User: The target is uroporphyrinogen-III synthase from Prochlorococcus, and the binder is an 81-residue minibinder.

Target: MITSEFSLKQKNMIITRSKDKISDIKKLFTNEGAQIFDFPAIEVGYPDDFNPLDDALSEINDFHWIIFSSSNGIKFVDERLRNFNTSLKECSKKIKIAVVGEKTSLTLIELGIEADFVPPEFVAESLIENFPISGYGLRVLLPRVQTGGRNLIADQFRNSGSRVVEVAAYETRCPASIPKETINVITKRKVDAMLFSSGKTVSNSSFLLEKEFGKEWLTFLDDAKLLTIGPQTSKICEKFFGRVDGEAVKYTFEGLLDAAIDIFS

Starting binder: MGKFFKDKRSRRLLQLLMYALRKPELPESYKFILEFLESKVENGKMDEEALEEAKEFLKYLIDRGYFPDDDDDDDDDEEDE

Where does it sit?

Expert: Binder helices 1 and 3 lie against the target's E102 to F122 stretch, while the region after helix 3 reaches target F253 and E254. An acidic tail runs past target S70, Y170 and S198. Every binding verdict here comes from a computed assessment of a predicted structure, with nothing measured.

User: What does L16A/D69T do to the binder in the first round?

Expert: Predicted binding is much weaker, with no reliable placement of the binder. Binder L16 rests against target E102, L106 and F122, whereas D69 only grazes target K21 and K103. Alanine probably leaves a hydrophobic gap, though the two effects cannot be separated. The starting design remains the baseline.

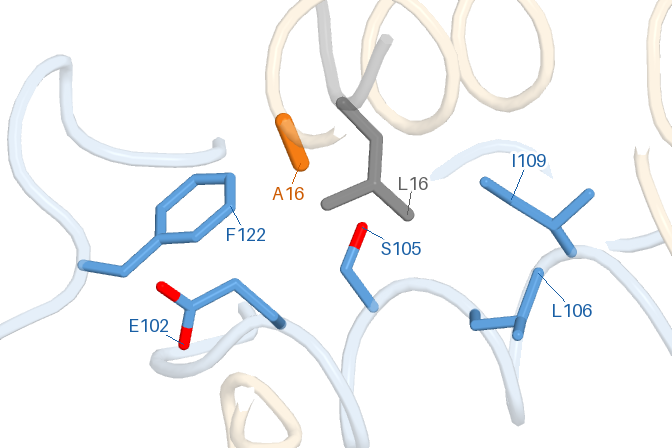
L16A near target E102, L106 and F122, overlaid on the earlier pose, with the old side chain gray, the new one orange and target residues blue. In every panel, a dashed line is a polar contact in that particular model; the text follows the consensus of the predictions, so the two can differ.

User: What about K59R/D63A/Y66S?

Expert: The calculation strongly disfavors it and finds no dependable pose, so the baseline stays. Binder K59 has little contact to lose, and D63 hydrogen-bonds to target R17 through its backbone, which alanine also has. Y66 lies against target T252 and hydrogen-bonds to E254. Serine lacks that reach, making it a plausible culprit.

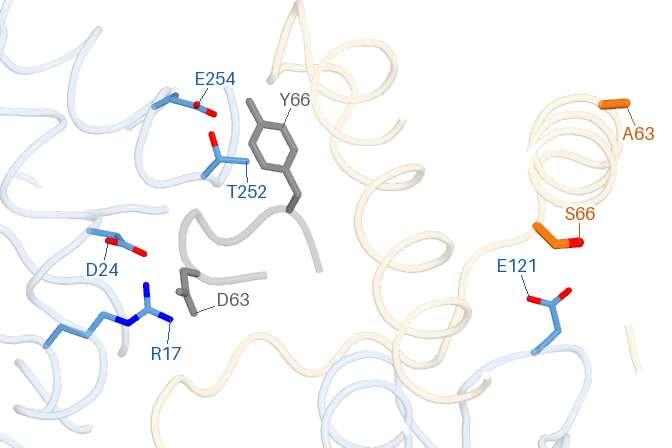
Y66S and D63A on the earlier pose, with target R17, D24, T252 and E254.

User: And D69E/E81F?

Expert: The modelled interaction gets far weaker, and the pair is dropped. Binder D69 only brushes target K21 and K103, and E81 skims target G230, P231 and Y251. These faint contacts do not explain the result, and the variant has no trustworthy pose to inspect.

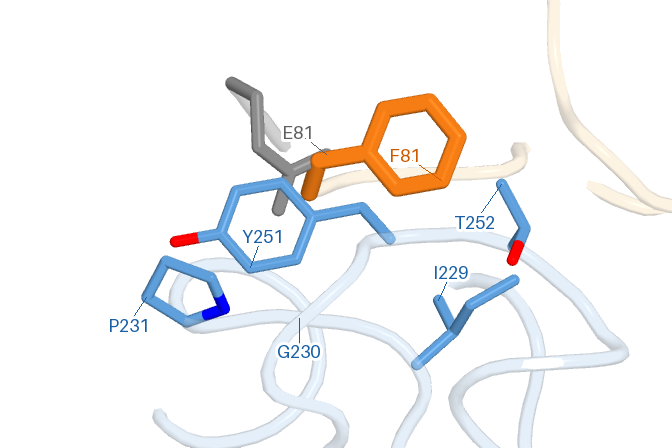
E81F on the earlier pose, near target G230, P231 and Y251.

User: How does R9A/D75P/D76E fare?

Expert: Predicted binding is stronger, making this the new baseline. Binder position 9 trades a backbone hydrogen bond to target E114 for nonpolar contact with I109. P75 gives up the aspartate's bond to target S198, and E76 just reaches target Q232. Elsewhere, binder R11 forms a salt bridge with target E114, and binder D71 with target K103. The gain may come from these indirect adjustments.

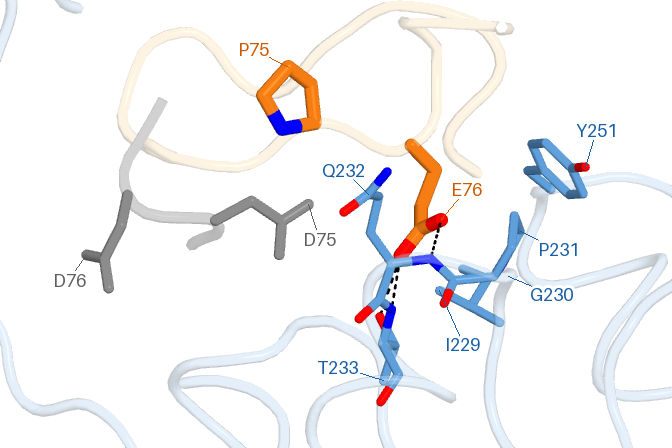
D75P and D76E near target G230, Q232 and T233, with the old binder overlaid on the new pose.

User: What happens with R11K/L13F/E79V?

Expert: These mutations are expected to hurt badly and are not kept. In the baseline, binder R11 pairs with target E114, L13 touches target I109, and E79 grazes target Y251. Lysine keeps the charge with less reach, and phenylalanine adds bulk. Either could disturb helix 1, but no credible pose emerges to check.

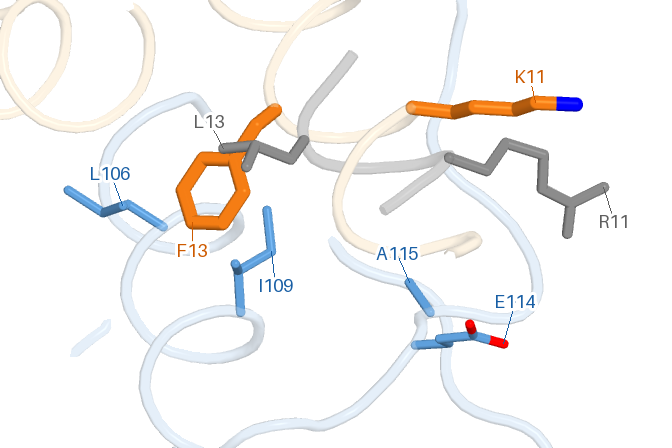
L13F and R11K beside target I109 and E114.

User: What does the round with R12M/L58H give?

Expert: Much weaker predicted binding and an unresolved pose, so the baseline holds. Binder R12 lies along target I109, F117 and V118 and hydrogen-bonds to the backbone of A115 and D116. Methionine cannot donate those bonds. Histidine also puts a polar ring where binder L58 meets target L106, so both mutations may contribute.

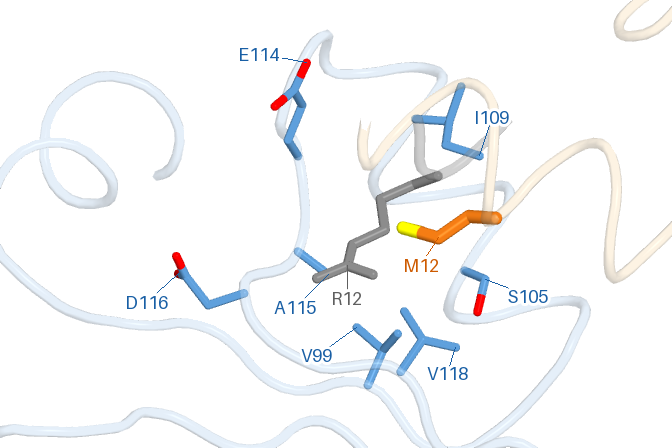
R12M among target I109, A115, D116 and V118.

User: And L13A/Y66R/E76D?

Expert: The set is heavily disfavored by the calculation and discarded, with the binder's position uncertain. Alanine shortens the side chain facing target I109, arginine removes the ring against target T252 and E254, and aspartate shortens a marginal contact with target Q232. Both replacements of binder Y66 so far accompany large losses, which suggests the ring matters, although neither is tested alone.

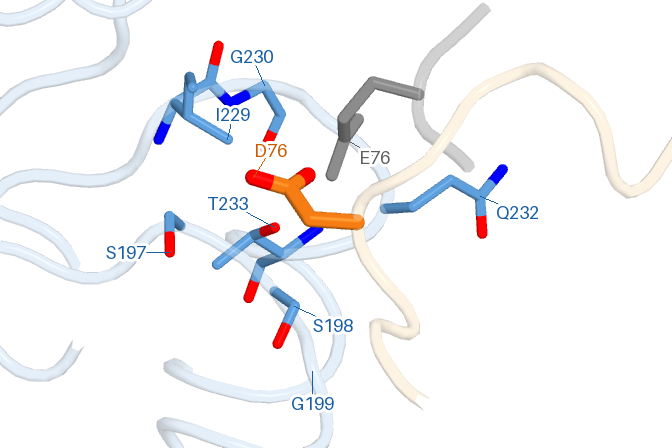
E76D on the earlier pose, near target S198, Q232 and T233.

User: What about A9I/K59R?

Expert: The modelled interaction gets stronger, and both join the baseline. Binder I9 touches target G112 and E114, where alanine meets I109. Binder K59 scarcely reaches target L106 and E110, but R59 lies against the leucine and forms a salt bridge with the glutamate. Arginine's length plausibly suits that pairing, and the loss in round 2 probably owes more to the accompanying mutations. Binder Q15 loses contact with target F122.

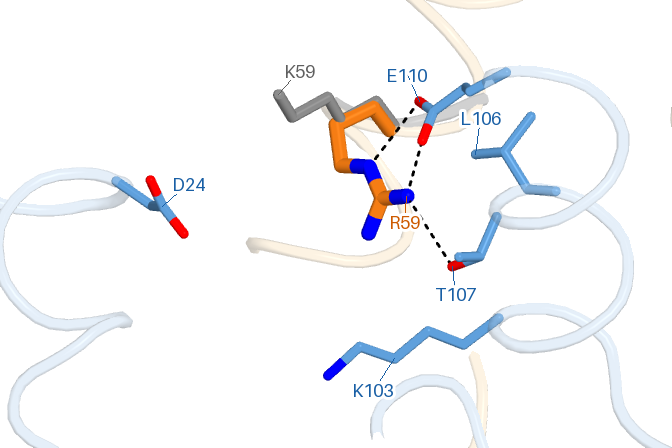
K59R with target L106, T107 and E110.

User: How does E25Y/F36D/E79D compare?

Expert: It is favored by the calculation and becomes the baseline. Binder E25 hardly meets target K250, while Y25 spreads across K250, Y251 and T252, as a broad ring can. Binder position 36 has no consistent target contact either way, and D79 grazes target S198.

The pose also shifts. Binder Q15 regains target F122 and bonds to the P119 backbone, and binder L16 adds target S105. Binder K55 leaves target L106, and binder D70 loses its bonds to target T104. Tyrosine is thus a likely contributor, but not an isolated one.

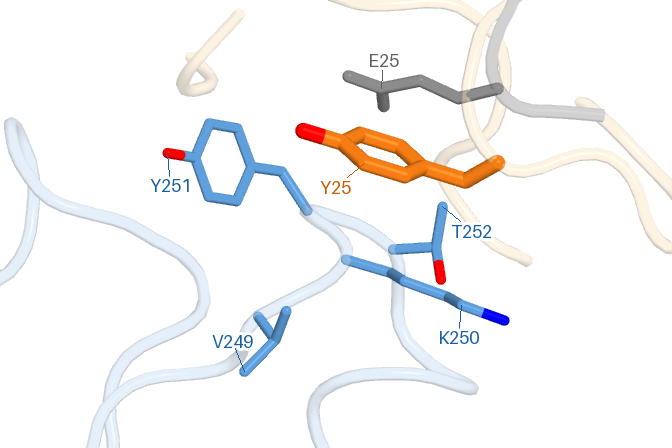
E25Y beside target K250, Y251 and T252.

User: What does I9T/R12L/L13F do?

Expert: Predicted binding is far weaker, so none is carried forward. Binder T9 retains only faint contact with the target's G112 to E114 loop, while F13 presses more closely on target I109. L12 still meets target I109 and V118 and adds S105, but loses arginine's bond to the A115 backbone. Together with R12M, this suggests that nonpolar contact alone is insufficient there. Binder Y30 also loses packing against target E254.

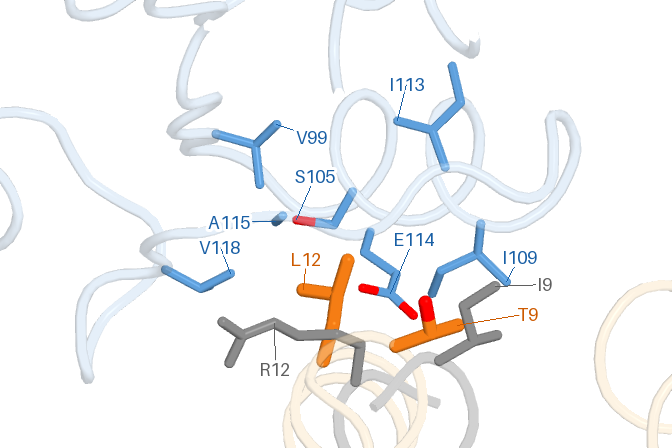
R12L and I9T near target I109, E114, A115 and V118.

User: And Y25Q/Y30K?

Expert: The pair is expected to hurt, and the baseline is unchanged. Binder Q25 keeps target K250 and Y251 and bonds to the latter's backbone, but loses T252. K30 replaces tyrosine's packing and hydrogen bond at target E254 with a salt bridge. Binder Y19 also loses target E121. New hydrogen bonds from binder Y60, D70 and D72 apparently do not compensate, perhaps because the rings cover this surface better.

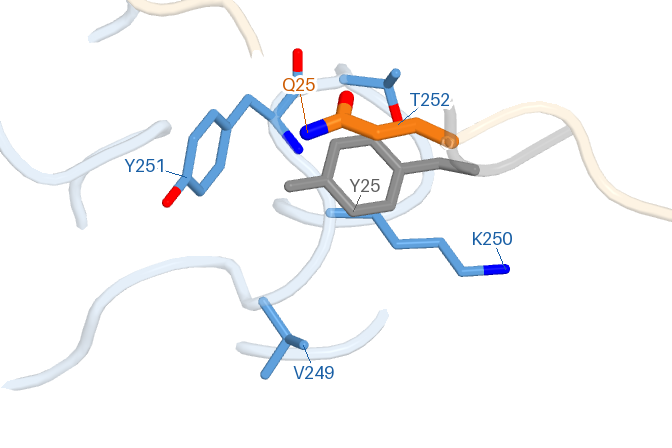
Y25Q beside target K250, Y251 and T252.

User: What comes of I9L/E76P/E81L?

Expert: Predicted binding is essentially unchanged, and the baseline stays. Binder L9 covers the same target loop as isoleucine and adds I109. Binder E76, by now hydrogen-bonded to target S18 and paired with K21, loses those contacts as proline, and L81 loses a slight touch on target Y251. Salt bridges from binder R11 to target E114 and binder D69 to target K21 may offset the losses.

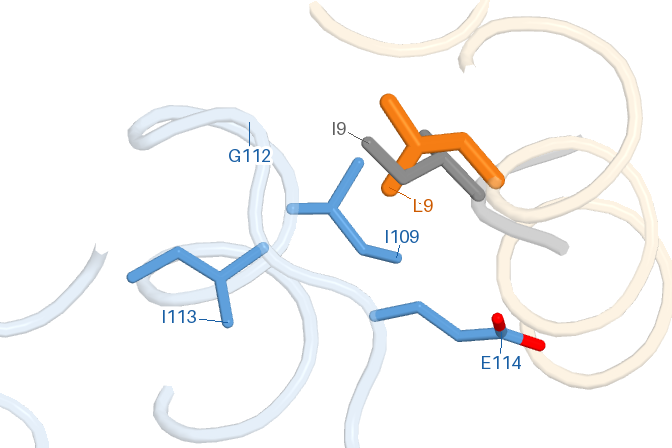
I9L with target I109, G112, I113 and E114.

User: What about D63T/R64K/D71S?

Expert: The modelled interaction gets weaker, so these are left behind. Binder T63 removes a like-charge pairing with target D24, and S71 bonds to the target S69 backbone. K64 keeps the backbone bond to target F253 and touches L28, but loses arginine's packing and salt bridge at E254. Binder Q15 and Y19 also lose contact with target F122 and E121, respectively. The cause could lie at either patch.

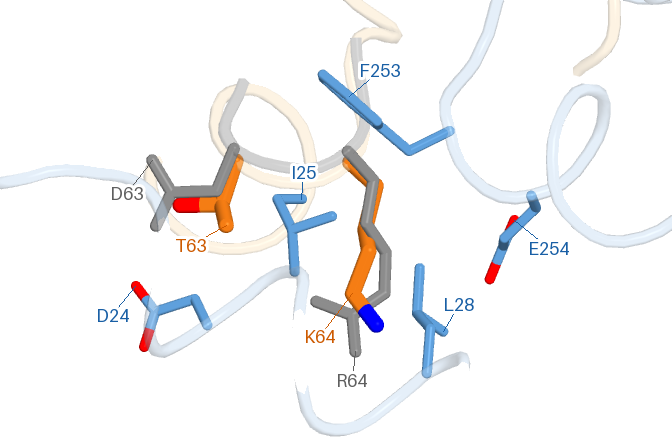
R64K and D63T near target D24, L28, F253 and E254.

User: And R64M/E78P/D80P?

Expert: These are expected to help and form the new baseline. Binder M64 keeps the backbone bond to target F253 and nestles among D24, I25, L28 and E254. It too lacks the salt bridge, so that loss alone is unlikely to explain the lysine result. An uncharged, flexible side chain may simply fill this partly hydrophobic spot better.

Binder P78 gains target I229, while P80 gives up aspartate's bonds to target Q232 and T233. Binder R59 adds a bond to target T107, and binder Y60 and D63 meet target D24 and K21. Binder I9 and I62 lose target G112 and L106, respectively. The three mutations share the credit.

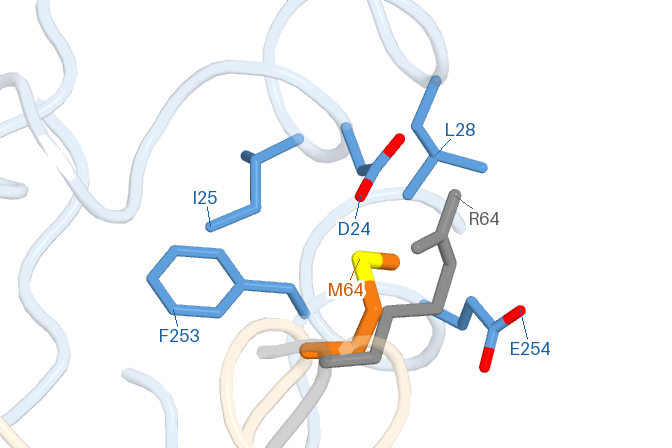
R64M among target D24, I25, L28, F253 and E254.

User: Which design is best overall, and what does this target want?

Expert: The round 14 design, whose predicted binding is far stronger than the start's, with a confidently modelled interface. It carries R9I/E25Y/F36D/K59R/R64M/D75P/D76E/E78P/E79D/D80P.

Final binder: MGKFFKDKISRRLLQLLMYALRKPYLPESYKFILEDLESKVENGKMDEEALEEAKEFLRYLIDMGYFPDDDDDDPEDPDPE

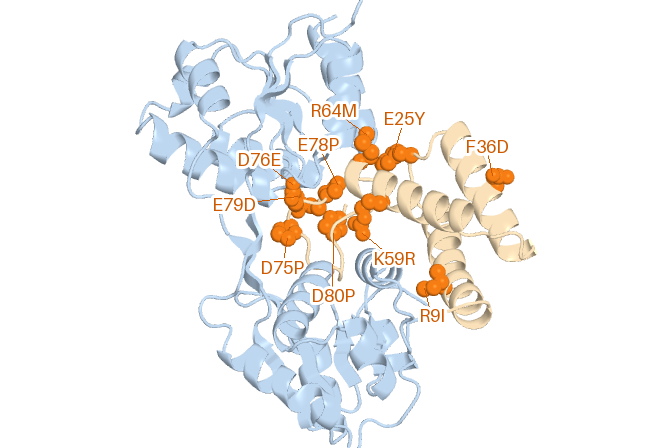
The whole final complex, with the target pale blue, the binder pale orange and side chains that differ from the start as orange spheres.

The predictions favor hydrophobic cover of target L106 and F122, supplied by binder L16 and L58, with an aliphatic residue at binder position 9. Around that patch they favor arginines: binder R12 at the target A115 backbone, R11 at target E114 and R59 at target E110. Near target K250 to E254, they favor tyrosines at binder positions 25, 30 and 66, and methionine at 64 reaching target I25 and L28.

The tail accepts some prolines, and its acidic residues meet target R17, K21, K103 and R150, though its contacts shift between designs. Since mutations always come in groups, each preference is an inference. The calculations argue against shrinking binder L16, making L58 polar, making R12 nonpolar, changing the size of L13, or trading the interface tyrosines for polar or charged side chains.